Substitutions in a nanobody directed at an ArsR-type domain

A phenylalanine on a helix is the most distinctive residue of this site on an HTH ArsR-type domain-containing protein from an unclassified Parcubacteria group organism. Every structure and outcome here is a model's prediction, and none is a laboratory measurement.

Target: MKYSEVERKYKALANRRRLEIINFLAKESKSTVGVIAEKMKLSFNATSRHLQVLKTSGFVESEQVGLEQYYFIADKNDIFIKHILSIL

Starting nanobody: QVQLQESGGGLVQPGGSLRLSCAASGLISSIYFMGWFRQAPGKEREFVAMIPWRYSVGDYADSVKGRFTISRDNGKNTVYLQMDSLKPEDTAVYYCAALSRYSPNVEDEKKYSSWGQGTQVTVSS

A model of the two together, with the target as the first chain:
Amino acid sequence: MKYSEVERKYKALANRRRLEIINFLAKESKSTVGVIAEKMKLSFNATSRHLQVLKTSGFVESEQVGLEQYYFIADKNDIFIKHILSIL
Amino acid sequence: QVQLQESGGGLVQPGGSLRLSCAASGLISSIYFMGWFRQAPGKEREFVAMIPWRYSVGDYADSVKGRFTISRDNGKNTVYLQMDSLKPEDTAVYYCAALSRYSPNVEDEKKYSSWGQGTQVTVSS
């Protein structure tokens, strides 16, 4: 893994809201943007931005089902994910 | 296939209030977001507020936060925009819009597929 890739991954995790989202998704199999926004008490736009940062860094994936966009942990065995969840 | 009709516009003094309504009809099951945009004379159309059809959290443009409140009544298929502490700068034609699926860019008017014909709001000083 290149230094730039590691830097991007740590930057994505260096945010309280994104850590809360990861912890929430680790407990659920998947969740919609709307449910995540309500749980985090964030606007739709702010929630979408956080989820996009996590997706760009490879921590979450998404799929569209009907009108909803679902998000889920991309790889529960990811070393960054396992480490973060061990200390939360 | 979603039709939108605005109402509630009018003339009001600075500091006054108005409540806009947007009634939706047609293929209601396809609505994901409902929102409001506005266009002042000689300016680009700009985002005001939006609310998801099925969730309680909405978004607001910075220029209206704390003064405008968006709400919905799904039993009447209607979205409301309560506009308080109105300023001359709020003078515009207000358009209701609907978006049929999740989009991360809720403020991008090009994503909205259905539009009303607009209602004039004039704040006279």

Numbering is sequential along each chain, without an antibody scheme. Substitutions are always in the binder. Each variant is built on and compared with the baseline, the best design so far.

(1) Asp59→Thr alters a CDR2 residue that lies against target Ser43, Phe44 and Asn45, hydrogen-bonding to the serine and to the backbone of the other two. The variant is predicted to bind far more loosely. No reliable pose emerges, suggesting that threonine cannot replace a carboxylate that accepts backbone hydrogen bonds at the start of a helix.

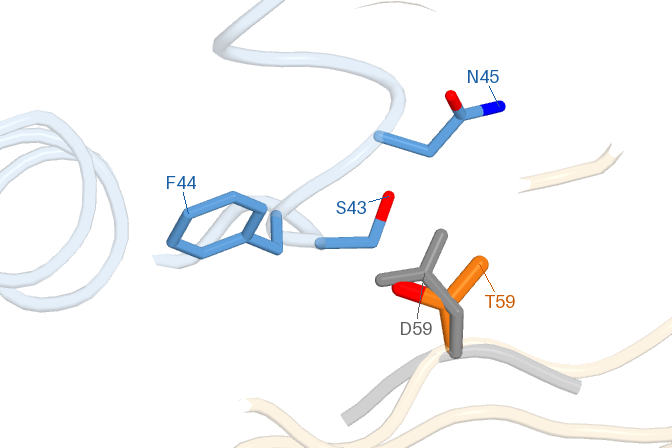
Asp59→Thr beside Ser43, Phe44 and Asn45, with the old side chain gray, the new one orange and target residues blue. The close-ups each come from a single predicted structure, whose polar contacts are dashed; the text counts only contacts that most of the models share.

(2) Tyr32→Gly and Phe33→Tyr in CDR1 accompany Arg54→Leu in CDR2. Both original rings contact target Phe44; Tyr32 also meets Leu67 and hydrogen-bonds to Glu68, which Arg54 grazes. If these are applied, predicted binding falls steeply. The binder cannot be placed confidently, and removal of the Tyr32 ring is a plausible but unisolated cause.

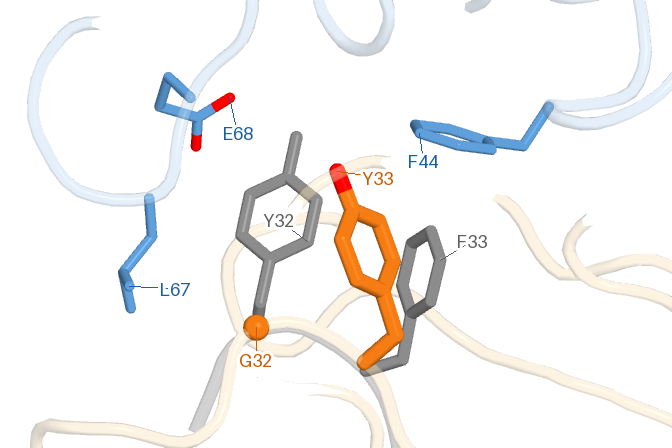
Tyr32→Gly and Phe33→Tyr with target Phe44, Leu67 and Glu68.

(3) Tyr55→Leu replaces a CDR2 ring that rests on target Gly34, Val35, Glu38 and Glu68 and hydrogen-bonds to Thr32 and Glu68. With this substitution, the modelled hold loosens greatly. The pose becomes uncertain, perhaps because a branched hydrocarbon suits a glutamate-flanked surface poorly.

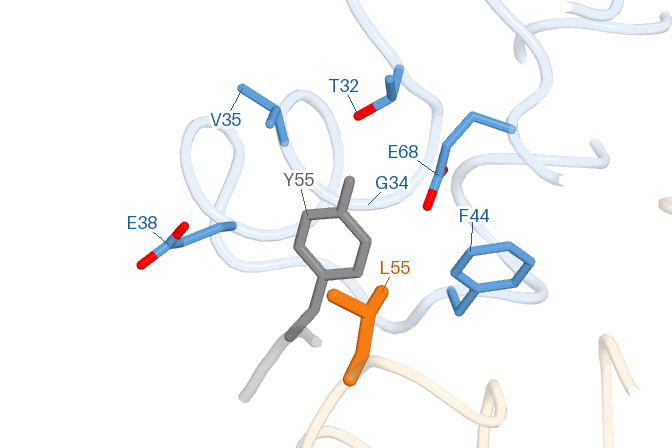
Tyr55→Leu with target Thr32, Gly34, Val35, Glu38 and Glu68.

(4) Tyr32→Pro, Pro52→Asp and Ser56→Asp change two residues touching target Phe44 and a serine hydrogen-bonded to Glu38. The variant is expected to be much looser than the baseline. It has no dependable pose; placing carboxylates beside an aromatic ring and a glutamate may compound the loss of Tyr32.

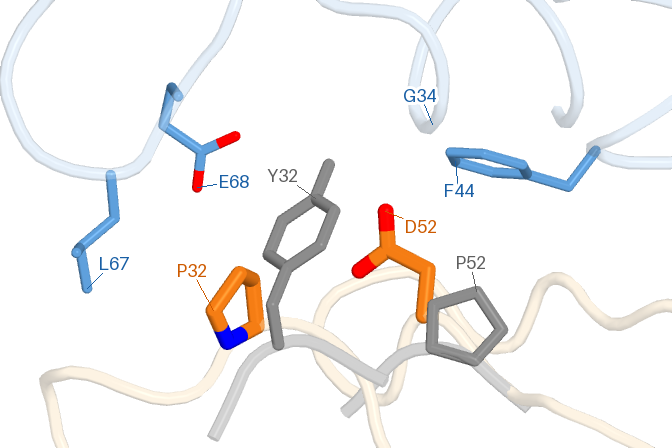
Tyr32→Pro and Pro52→Asp with target Gly34, Phe44, Leu67 and Glu68.

(5) Ser30→Tyr and Ser100→Leu enlarge residues that brush target Leu67, while Tyr32→Phe removes the hydroxyl bonded to Glu68. Computed binding drops sharply. No convincing complex forms, and crowding near Leu67 cannot be separated from the missing hydroxyl as an explanation.

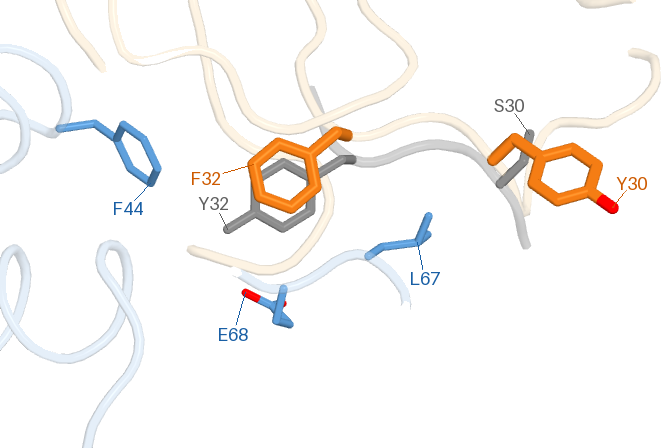
Tyr32→Phe and Ser30→Tyr with target Phe44, Leu67 and Glu68.

(6) Tyr55→Leu returns with Ser29→Ala, Val57→Ile and Glu107→Tyr. Val57 sits against target Ala37 and Glu38, while Ser29 and Glu107 only skim Leu67 and Asn45, respectively. The predicted hold weakens greatly. The pose is again unresolved, for which Leu55 could suffice, given variant 3.

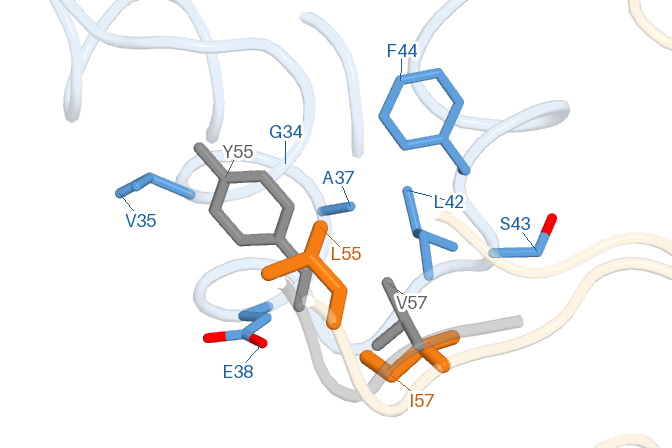
Tyr55→Leu and Val57→Ile with target Gly34, Val35, Ala37 and Glu38.

(7) Ser30→Lys, Pro52→Tyr, Tyr55→Trp and Asp59→Glu enlarge residues facing target Leu67, Phe44, Gly34 and Asn45, respectively. This variant is probably far looser than the baseline. The model finds no trustworthy placement, possibly because CDR2 cannot accommodate so much added bulk.

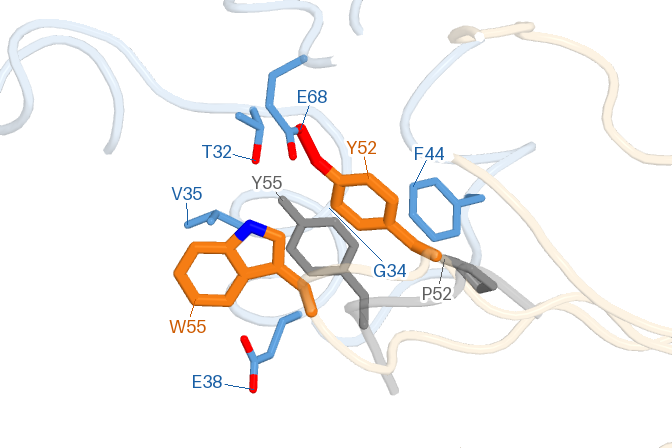
Tyr55→Trp and Pro52→Tyr with target Thr32, Gly34, Glu38 and Phe44.

(8) Phe33→Ala removes a ring touching target Phe44, Ser56→Arg replaces a hydrogen-bond partner of Glu38, and Ser103→Thr changes a CDR3 residue without steady contact. Predicted binding goes up, and all three enter the baseline. Ala33 loses contact, Arg56 keeps only the backbone bond to Glu38, and Tyr32 loses its bond to Glu68. Binder Met50 and Val106 now pack against Phe44, Thr103 grazes it, and Gly58 bonds to it backbone to backbone. The smaller residue at 33 may let Phe44 settle deeper, although no substitution is tested alone.

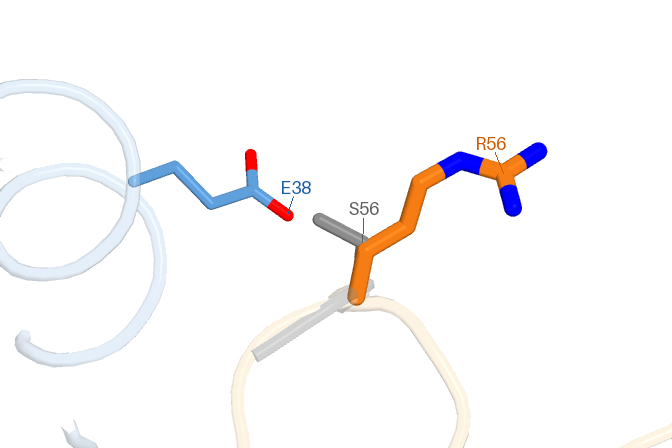
Ser56→Arg beside target Glu38.

(9) Val57→His alters the CDR2 side chain lying against target Ala37 and Glu38. The modelled hold loosens. His57 makes no lasting contact, and the bond from binder Gly58 to Phe44 disappears, suggesting that a compact aliphatic group fits this helix face better.

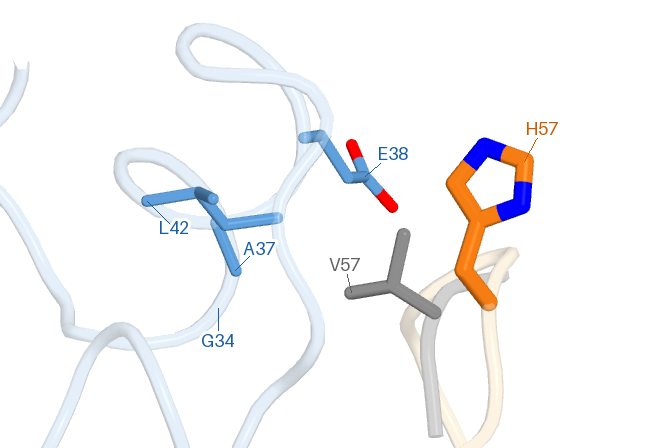
Val57→His with target Gly34, Ala37, Glu38 and Leu42.

(10) Ser30→Pro, Tyr55→Val and Asp59→Pro replace a light contact with target Leu67 and the hydrogen-bonding side chains facing Thr32 and Ser43. The variant is predicted to be far looser. No credible pose remains, consistent with the sensitivity of positions 55 and 59, though the prolines may also distort the backbone.

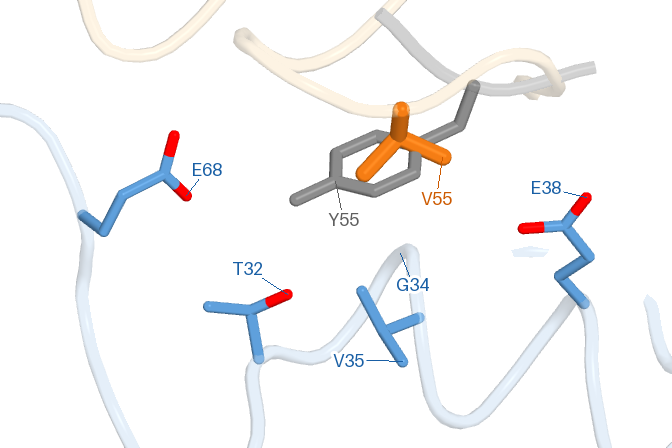
Tyr55→Val with target Thr32, Gly34, Val35, Glu38 and Glu68.

(11) Pro52→Leu changes a CDR2 residue in contact with target Phe44. Computed binding rises, and Leu52 is carried forward. The leucine keeps that contact and binder Val57 joins it, while Asp59 trades its packing on Phe44 for an additional hydrogen bond to Asn45. A longer aliphatic side chain probably encloses the ring more fully.

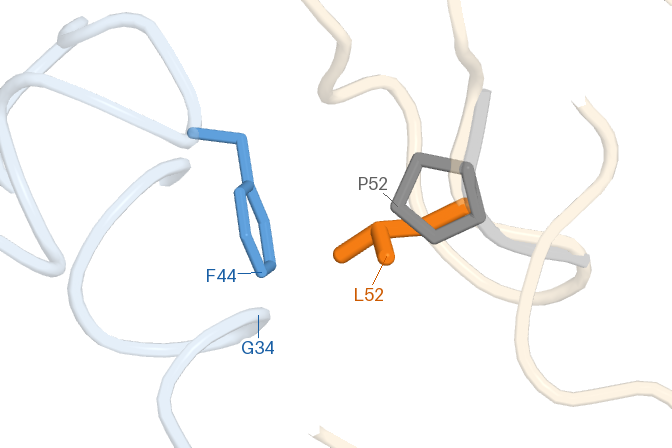
Pro52→Leu with target Gly34 and Phe44.

(12) Tyr32→Met replaces the CDR1 ring spanning target Phe44, Leu67 and Glu68. The predicted hold loosens greatly. Met32 merely brushes Leu67, and binder Tyr102 loses its backbone bond to that residue. Since the baseline already lacks the Tyr32 bond to Glu68, the ring's packing is the likelier requirement.

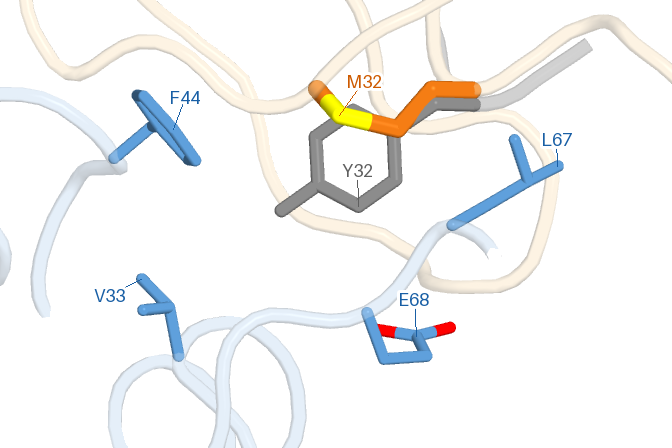
Tyr32→Met with target Val33, Phe44, Leu67 and Glu68.

(13) Met34→Val and Lys110→Ser, both without steady target contact, accompany Gly58→Thr, at the backbone bond to Phe44, and Pro104→Met, where CDR3 skims Asn45 and Ser48. The variant is probably tighter and becomes the baseline. Met104 packs against target Ser48 and Gln52, Thr58 retains the backbone bond, and Asp59 gives up its additional bond to Asn45. Methionine's reach along the helix may explain the gain, but its contribution is not isolated.

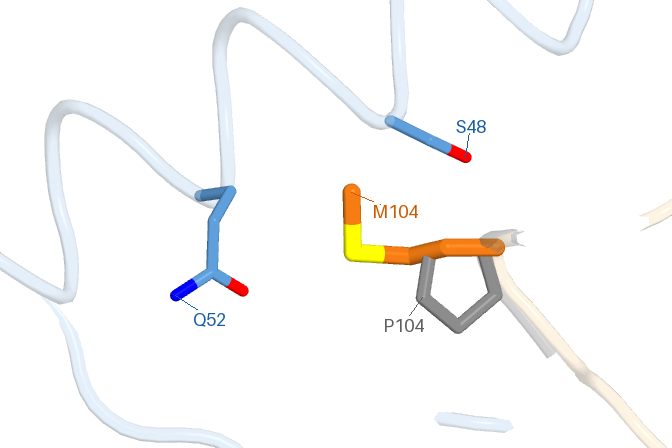
Pro104→Met with target Ser48 and Gln52.

(14) Ser29→Asp, Arg54→Gly and Ser100→Val change peripheral residues that lightly touch target Leu67, with Arg54 also near Glu68. Predicted binding goes down. Gly54 loses contact, the other two remain marginal, and binder Met104 leaves Ser48. Removing a positive charge and adding a negative one near Glu68 may be unfavorable.

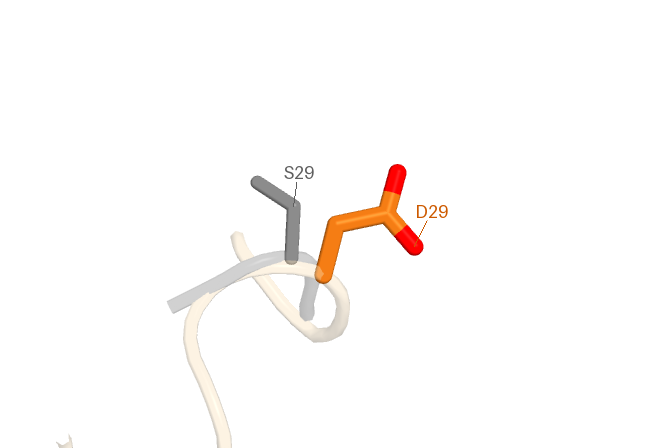
Ser29→Asp, with no target residue close enough to be drawn.

(15) Ser30→Lys, now alone, lengthens a CDR1 residue that grazes target Leu67. The modelled hold is essentially unchanged, and the baseline keeps serine. Lys30 touches Leu67 just as lightly, suggesting that the other substitutions account for variant 7.

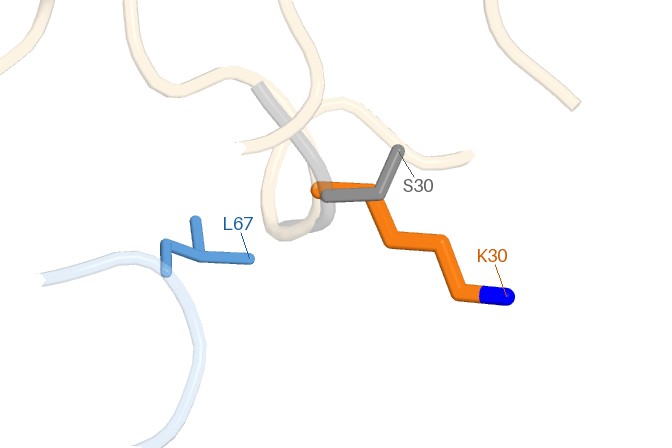
Ser30→Lys beside target Leu67.

(16) Ile31→Thr and Leu52→Tyr alter residues near target Leu67 and on Phe44, while Tyr55→Phe and Asp59→Val remove the groups bonded to Thr32, Glu68 and the Asn45 backbone. The variant is expected to be much looser. Its pose is unreliable, plausibly through lost hydrogen bonds or crowding at Phe44.

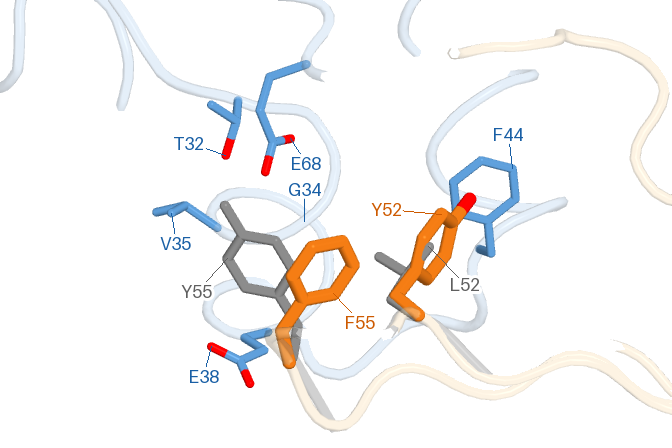
Tyr55→Phe and Leu52→Tyr overlaid on the baseline pose, with target Thr32, Glu38, Phe44 and Glu68.

(17) Leu52→Asn and Tyr55→Asp change the contacts with target Phe44 and Gly34. They accompany Tyr102→Gln in CDR3, whose tyrosine meets Val33, Phe44 and Gln69 and hydrogen-bonds to Ser48 and the Leu67 backbone. Computed binding falls steeply. No pose is assigned with confidence, probably because much nonpolar packing is removed and Asp55 would face glutamates.

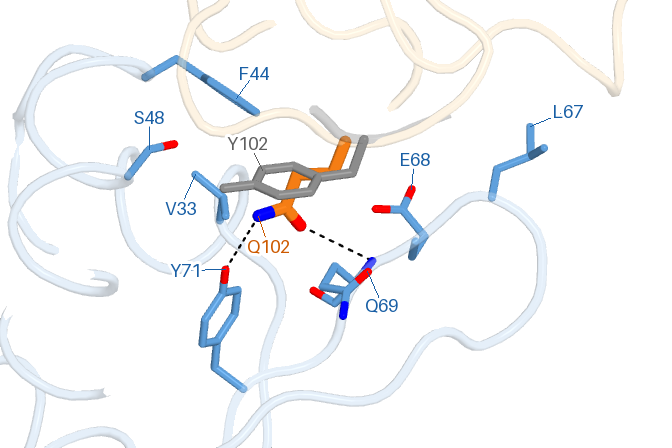
Tyr102→Gln with target Val33, Phe44, Ser48, Leu67 and Gln69.

(18) Tyr55→Ser shortens the residue covering target Gly34, Val35 and Glu38 and bonded to Thr32 and Glu68. The predicted hold loosens. Ser55 touches only Gly34, while binder Arg56 loses its bond to Glu38 and Met104 leaves Ser48. Serine apparently lacks the reach to do the ring's work, although a pose survives.

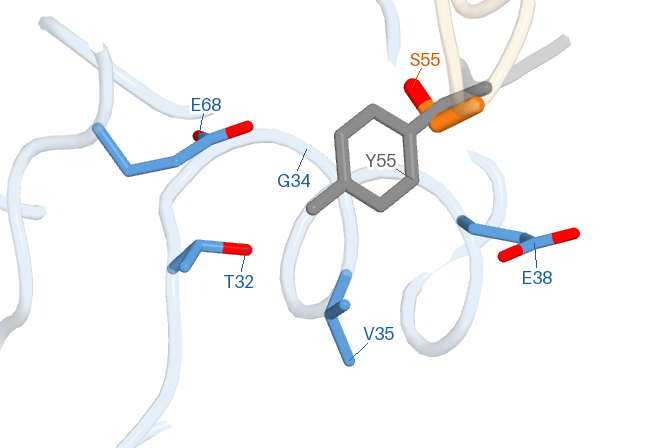
Tyr55→Ser with target Thr32, Gly34, Val35, Glu38 and Glu68.

(19) Tyr55→His alters the same ring, alongside Thr58→Glu and Val106→Ala, which meet target Phe44 through backbone and side chain, respectively. Predicted binding is about equal to that of the baseline, which is retained. His55 covers Gly34, Val35 and Glu38 and hydrogen-bonds to Glu38 instead of Thr32 and Glu68. Both Phe44 contacts persist, Asp59 regains its additional bond to Asn45, and Met104 leaves Ser48. Another polar ring therefore seems acceptable at 55, at least in this combination.

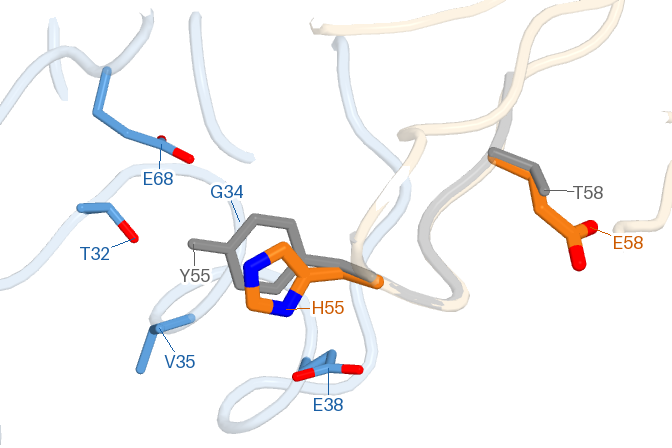
Tyr55→His and Thr58→Glu with target Thr32, Gly34, Val35, Glu38 and Glu68.

The best design overall is variant 13, which also carries the substitutions of variants 8 and 11. It has a confidently modelled interface and is predicted to bind far better than the starting nanobody.

Final nanobody: QVQLQESGGGLVQPGGSLRLSCAASGLISSIYAVGWFRQAPGKEREFVAMILWRYRVTDYADSVKGRFTISRDNGKNTVYLQMDSLKPEDTAVYYCAALSRYTMNVEDESKYSSWGQGTQVTVSS

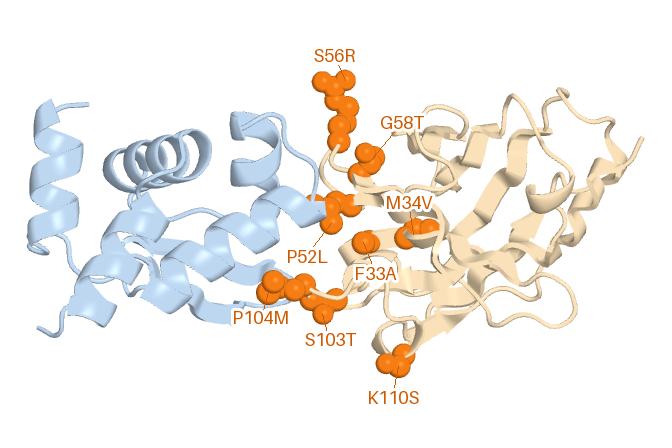
The final complex, with the target pale blue, the binder pale orange and side chains that differ from the start as orange spheres.

The predictions favor a binder that encloses target Phe44 with the rings of Tyr32 and Tyr102 and the nonpolar side chains of Met50, Leu52, Val57 and Val106. Position 58 contributes a backbone bond and appears to accept varied side chains. On either side, the models prefer aspartate at 59 for the Asn45 backbone and a flat, hydrogen-bonding ring at 55 over Gly34, Val35 and Glu38. Alanine at 33, arginine at 56 and methionine at 104 occur in improved designs, though only alongside other substitutions.

The predictions disfavor removing the ring at 32, a branched aliphatic or very small residue at 55, histidine at 57 and replacement of Asp59. On evidence from combined substitutions alone, they also argue against added negative charge near target Glu38 and Glu68.